The target is a DUF86 domain-containing protein from Rhizobiaceae.

Target sequence: MNDTSLVEHLLLMQEMAHDAEEFCADFDDAQFLADRKTQQACILNLLIMGECSARILKEQPAFADVFPHIPYRDMKGMRNHIAHGFSTLNLETIWATLDQFLPNVISILPAAIEAAIRYENDL

Starting antibody Fv, with the heavy and light chains each numbered sequentially: VH: QVQLEQSGAEVKKPGSSVKVSCKASGPYFTKFNISWVRQAPGQGLEWMGRIDPGNGETNYAQKFQGRVTFTADKSTATSYMELRSLKSEDTAVYYCARAIPYYYGEALTVWGLGTTVTVSS VL: DIVMTQSPLSLPVIPGEPASISCRSSQSLLTRRGINLLDWYLQKPGQSPQLLIYLASIRASGVPDRFSGSGSGTDFTLTISRVEAEDVGVYYCLQTLPDSPYTFGGGTKLEIK

All structures and outcomes described here come from model predictions, and none has been measured in an experiment.

The first variant makes three swaps in CDR-H3: heavy R98P, I100R and Y103S. In the starting design, heavy Arg98 forms a salt bridge with target Glu114, heavy Ile100 rests against target Pro110, Ile113 and Glu114, and heavy Tyr103 contacts target His18 and Glu21. Together the swaps are predicted to weaken binding sharply, and no reliable pose emerges. Losing a charge pair and two packing side chains at once is a plausible cause, though their shares cannot be separated.

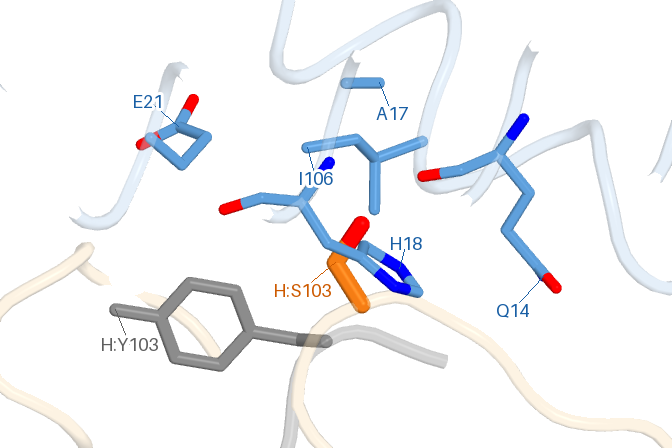
Heavy Y103S laid onto the parent's pose near target His18, Glu21 and Ile106, with the old side chain gray, the new one orange and target residues blue. Throughout, dashed lines are the polar contacts of just the one model drawn; the description keeps to bonds found in a majority of the models.

Heavy Y28R, heavy P101D and light I58F come next. Heavy Tyr28, in CDR-H1, hydrogen-bonds to target Ser5 and Glu120 and packs against Val7 and Glu120. The backbone of heavy Pro101 bonds to target Gln14, and light Ile58, in CDR-L2, touches target Ser107. Predicted binding is much weaker, with no trustworthy placement of the antibody. Any of the three could contribute.

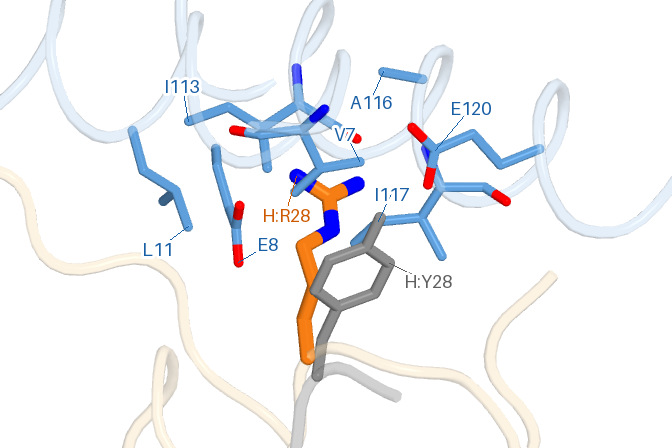
Heavy Y28R overlaid on the parent's pose, with target Val7, Glu8, Leu11 and Glu120.

Heavy Y28R is then tested alone, replacing the ring that lies on target Val7 and Glu120. This single swap is predicted to weaken binding severely and leaves the pose uncertain, so it could account for the previous result by itself. Arginine might pair with a nearby glutamate, but its flexible chain probably cannot reproduce the ring's packing and the hydroxyl's position.

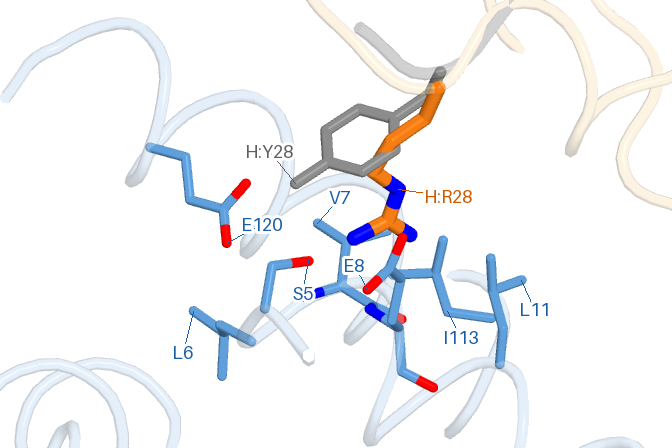
Heavy Y28R superimposed on the parent's pose beside target Ser5, Val7, Glu8 and Glu120.

Light Y54W changes a framework residue that hydrogen-bonds to the backbone of target Ser107 and packs on Ser107 and Pro110. Predicted binding is essentially unchanged, and the parent stays. The tryptophan gives up the hydrogen bond and lies on target Pro110 and Ala111. Light Ser61 gains a bond to target Arg118, while heavy Tyr103 loses its bond to target His18 and light Leu55 leaves target Ser107. The gains and losses appear to cancel.

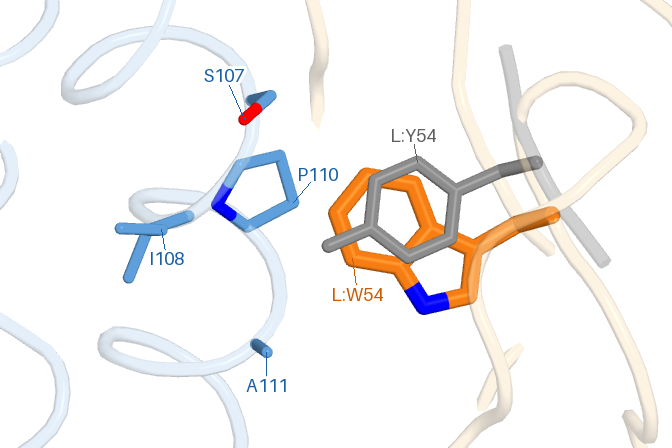
Light Y54W with target Ser107, Pro110 and Ala111.

Another variant combines heavy P101L, heavy T109N and light L55F. The original residues contact target Gln14, Glu114 and Ser107, respectively. The model predicts about the same binding, so the swaps are not kept. Heavy Leu101 packs on target Gln14 and Pro110, heavy Asn109 preserves a hydrogen bond to target Glu114, and light Phe55 covers target Ser107 and Pro110. However, heavy Tyr103 shifts and heavy Arg98 loses its salt bridge, which may offset the added packing.

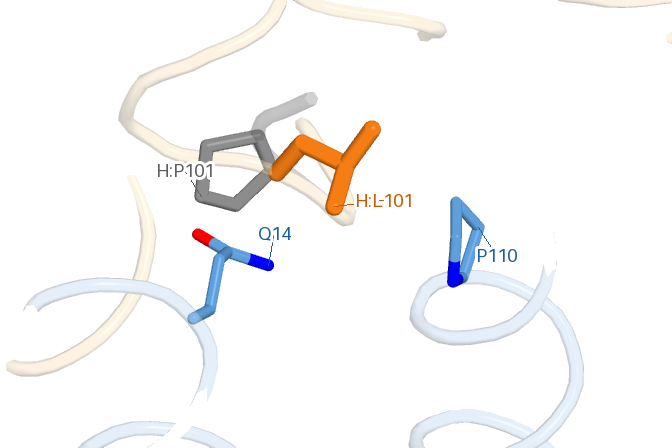
Heavy P101L next to target Gln14 and Pro110.

Light R33I is paired with light Y54R. Light Arg33, in CDR-L1, forms salt bridges with target Glu21 and Asp99 and bonds to the backbone of Leu98, while light Tyr54 lies on target Ser107 and Pro110. The pair is predicted to weaken binding greatly, and the complex cannot be modelled with confidence. Isoleucine cannot complement the two acids, and arginine lacks an aromatic face to lay on proline, so either swap could be responsible.

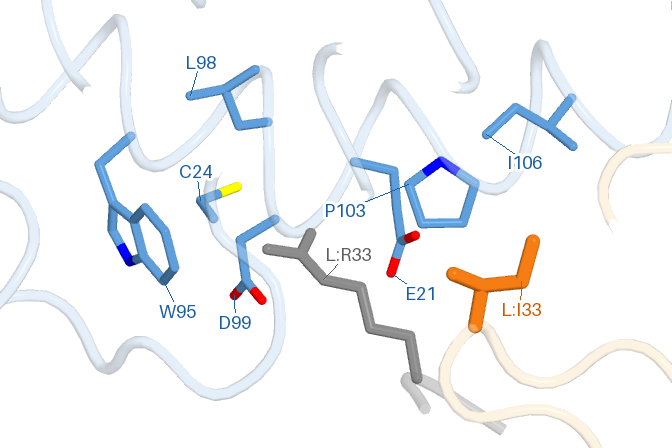
Light R33I near target Glu21, Leu98 and Asp99.

Heavy Y28F, light R32N and light Y54L are tried together. They remove the hydroxyl that bonds to target Ser5 and Glu120, an arginine resting on target Ala25, and the ring over target Pro110. A large drop in binding is predicted, again without a dependable pose. The lost tyrosine interactions may explain it, but this variant does not show whether phenylalanine alone would be tolerated at heavy 28.

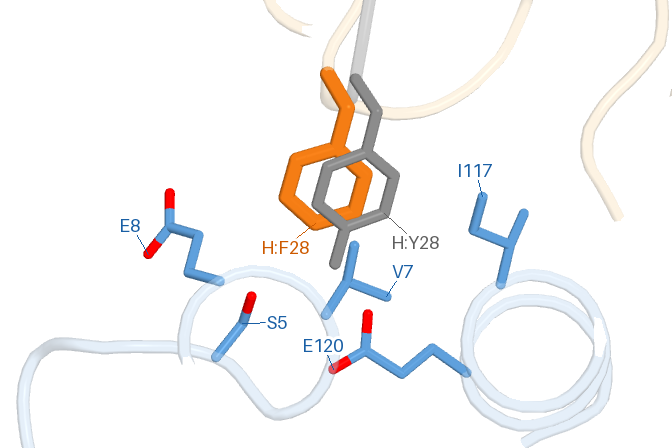
Heavy Y28F with target Ser5, Val7 and Glu120.

Heavy Y28T puts a short, hydroxyl-bearing side chain in place of the tyrosine that reaches target Ser5, Val7 and Glu120. It is predicted to weaken binding substantially, and no clear pose is found. Threonine probably falls short of these partners. Taken with the arginine result, this suggests that the site needs tyrosine's shape and reach, beyond an ability to hydrogen-bond.

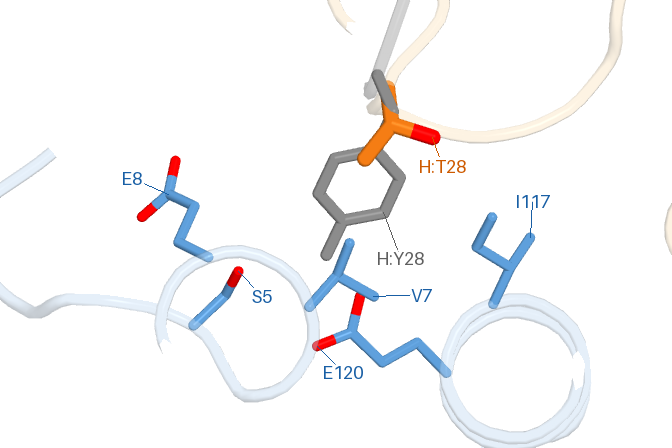
Heavy Y28T among target Ser5, Val7 and Glu120.

Heavy P101L returns by itself, at the CDR-H3 position whose backbone bonds to target Gln14. It is predicted to strengthen binding, and this variant becomes the parent. The Gln14 bond persists. Light Tyr54 gains a bond to the backbone of target Ala111, and light Arg33 moves its backbone partner from target Leu98 to Asp99, while heavy Tyr104 loses its bond to target Glu22. Releasing proline's constraint may let the loop settle better, a benefit that the two accompanying swaps apparently masked earlier.

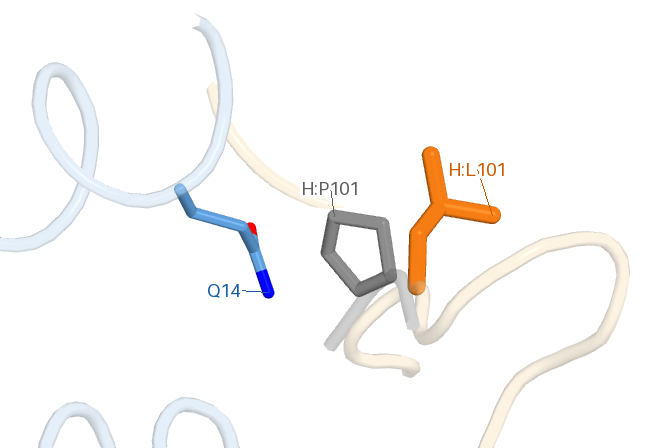
Heavy P101L beside target Gln14.

Heavy A99G in CDR-H3 and light T31L in CDR-L1 alter residues with no consistent target contact. Predicted binding strengthens, and both are carried into the new parent. Neither replacement touches the target steadily. Light Ser61 gains a hydrogen bond to target Arg118, and light Arg33 stops packing on target Glu21. An effect on loop shape is possible, but the contacts do not explain the gain or assign it to one swap.

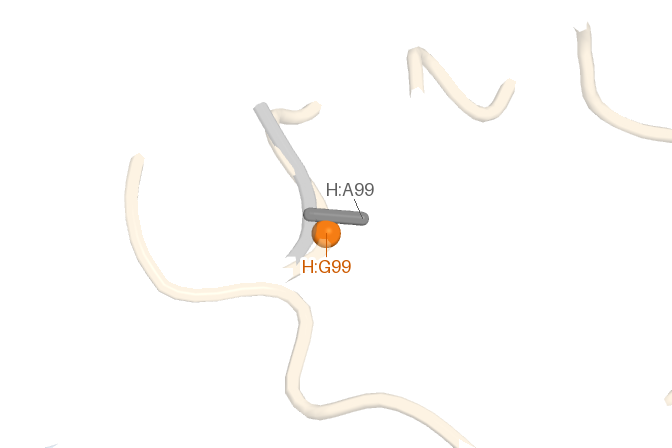
Heavy A99G, with no target residue close enough to be drawn.

The next swaps are heavy Y103D and light S61R. In the parent, heavy Tyr103 packs on target Glu21 and Ile106, and light Ser61 bonds to target Arg118. This variant is predicted to weaken binding markedly. Heavy Asp103 makes a backbone bond to target His18 but loses the packing and sits close to Glu21. Light Arg61 packs on target Ala115 and Arg118, bringing two positive charges together. Repulsion at one or both sites is the likely cause.

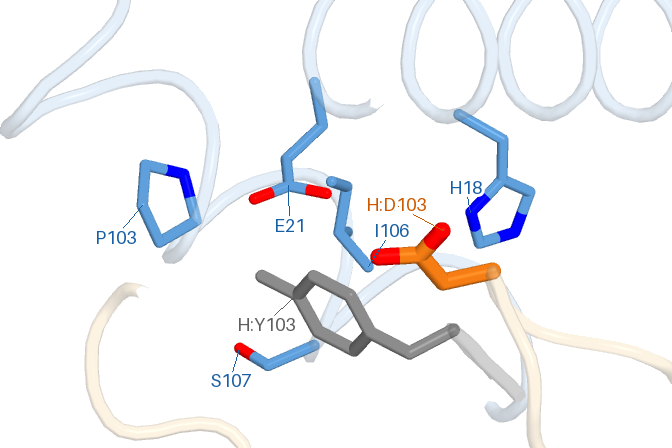
Heavy Y103D with target His18, Glu21 and Ile106.

Heavy Y103M and Y104H replace the ring on target Glu21 and Ile106 and a neighbor that only grazes target Glu22. The prediction shows little change in binding, and the parent is retained. Heavy Met103 keeps both packing contacts and makes a backbone bond to target His18, heavy His104 bonds to target Glu22, and light Arg32 now packs on target Glu21. A large uncharged side chain seems sufficient at heavy 103, even without a ring.

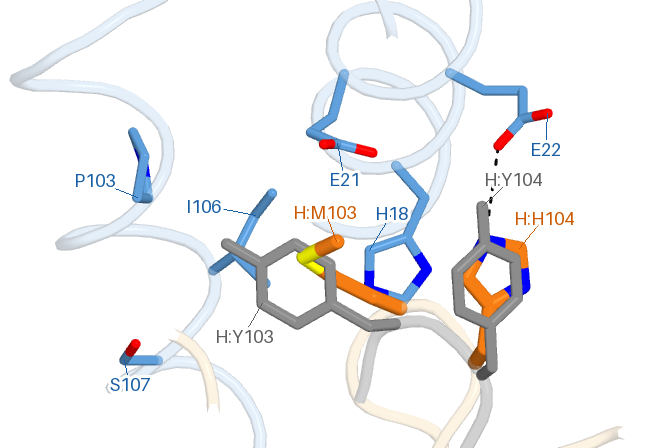
Heavy Y103M and Y104H near target His18, Glu21, Glu22 and Ile106.

Heavy K31R is combined with light I58T and T96V. Heavy Lys31, in CDR-H1, packs on target Leu11, light Ile58 rests on target Ser107, and light Thr96, in CDR-L3, has no lasting contact. Binding is predicted to stay level, so the parent remains. Heavy Arg31 keeps the Leu11 contact and adds a salt bridge to target Glu8, light Thr58 only brushes Ser107, and light Val96 makes no steady contact. Light Arg33 loses its bridge to target Glu21 and light Tyr54 its packing on target Ala111, perhaps cancelling the gain.

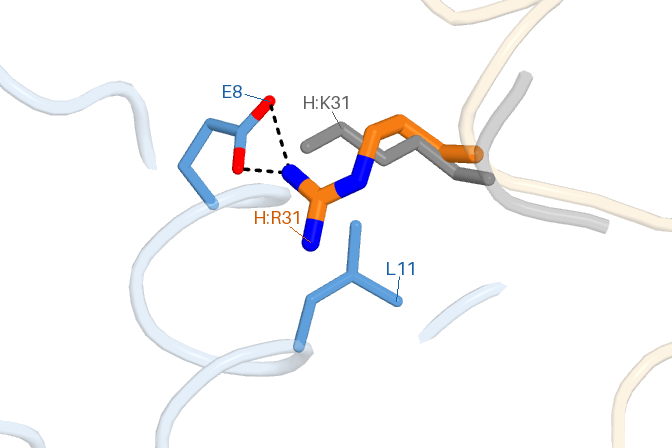
Heavy K31R with target Glu8 and Leu11.

Heavy K31R and light I58T, at the contacts with target Leu11 and Ser107, are now joined by heavy Y104E, which replaces the tyrosine skimming target Glu22. The combination is predicted to strengthen binding and becomes the parent. The Glu8 bridge and the same two light-chain losses recur, and heavy Tyr28 adds packing on target Glu8. Comparison with the previous variant points to adding Y104E or omitting T96V. Heavy Glu104 has no steady contact, however, so the reason remains unclear.

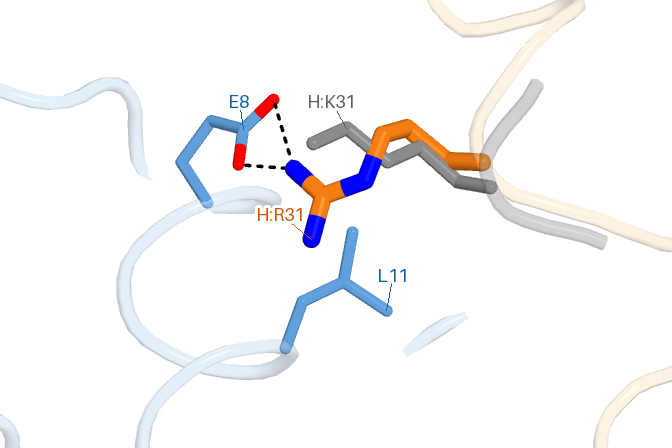
Heavy K31R alongside target Glu8 and Leu11.

Heavy R98H replaces the arginine that forms a salt bridge with target Glu114. The swap is predicted to weaken binding strongly and is not kept. Heavy His98 makes only a glancing contact with target Ile117. Being shorter and mostly neutral, histidine probably supplies neither the reach nor the charge that suits Glu114.

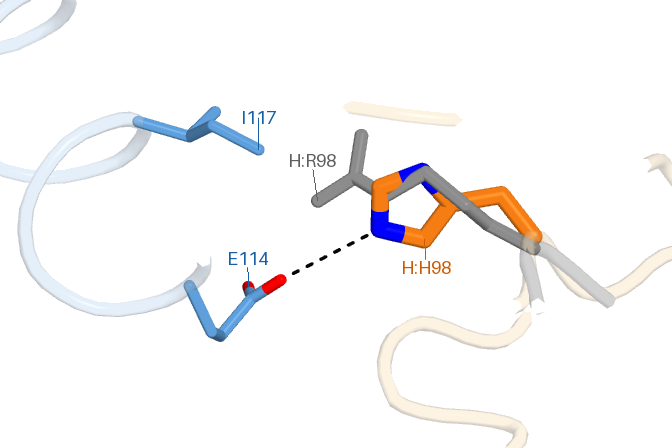
Heavy R98H near target Glu114 and Ile117.

The best design overall carries heavy K31R, A99G, P101L and Y104E with light T31L and I58T. Its interface is modelled with confidence, and its predicted binding is much stronger than that of the starting design.

Final sequence: VH: QVQLEQSGAEVKKPGSSVKVSCKASGPYFTRFNISWVRQAPGQGLEWMGRIDPGNGETNYAQKFQGRVTFTADKSTATSYMELRSLKSEDTAVYYCARGILYYEGEALTVWGLGTTVTVSS VL: DIVMTQSPLSLPVIPGEPASISCRSSQSLLLRRGINLLDWYLQKPGQSPQLLIYLASTRASGVPDRFSGSGSGTDFTLTISRVEAEDVGVYYCLQTLPDSPYTFGGGTKLEIK

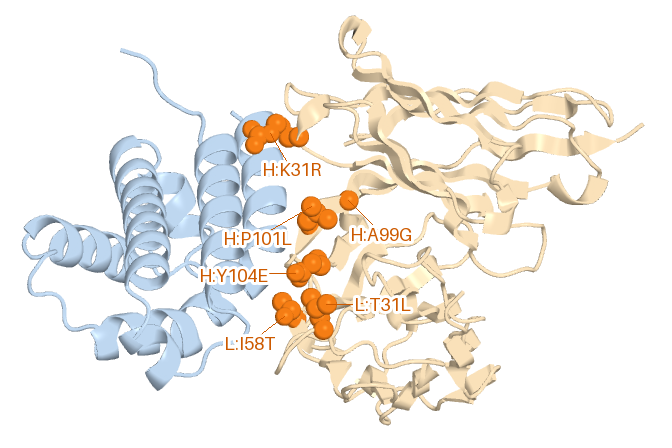
The whole final complex, with the target pale blue, the binder pale orange and side chains that differ from the start as orange spheres.

Against this mostly helical, acid-rich site, the predictions most clearly favor tyrosine at heavy 28, reaching target Ser5, Val7 and Glu120, and arginine at heavy 98, facing target Glu114. Heavy Arg31, light Arg32 and light Arg33 pair with target Glu8, Glu21 and Asp99, respectively, though their individual value is not isolated. Heavy Phe32 and Ile100 provide hydrophobic cover across target Leu11, Pro110, Ile113 and Ile117.

The predictions also favor leucine over proline at heavy 101, an aromatic ring at light 54 over target Pro110, and a large uncharged residue at heavy 103 against target Ile106. Light 61 appears suited to a small polar side chain beside target Arg118. They argue against replacing heavy Tyr28 or Arg98, and against placing like charges next to target Glu21 or Arg118.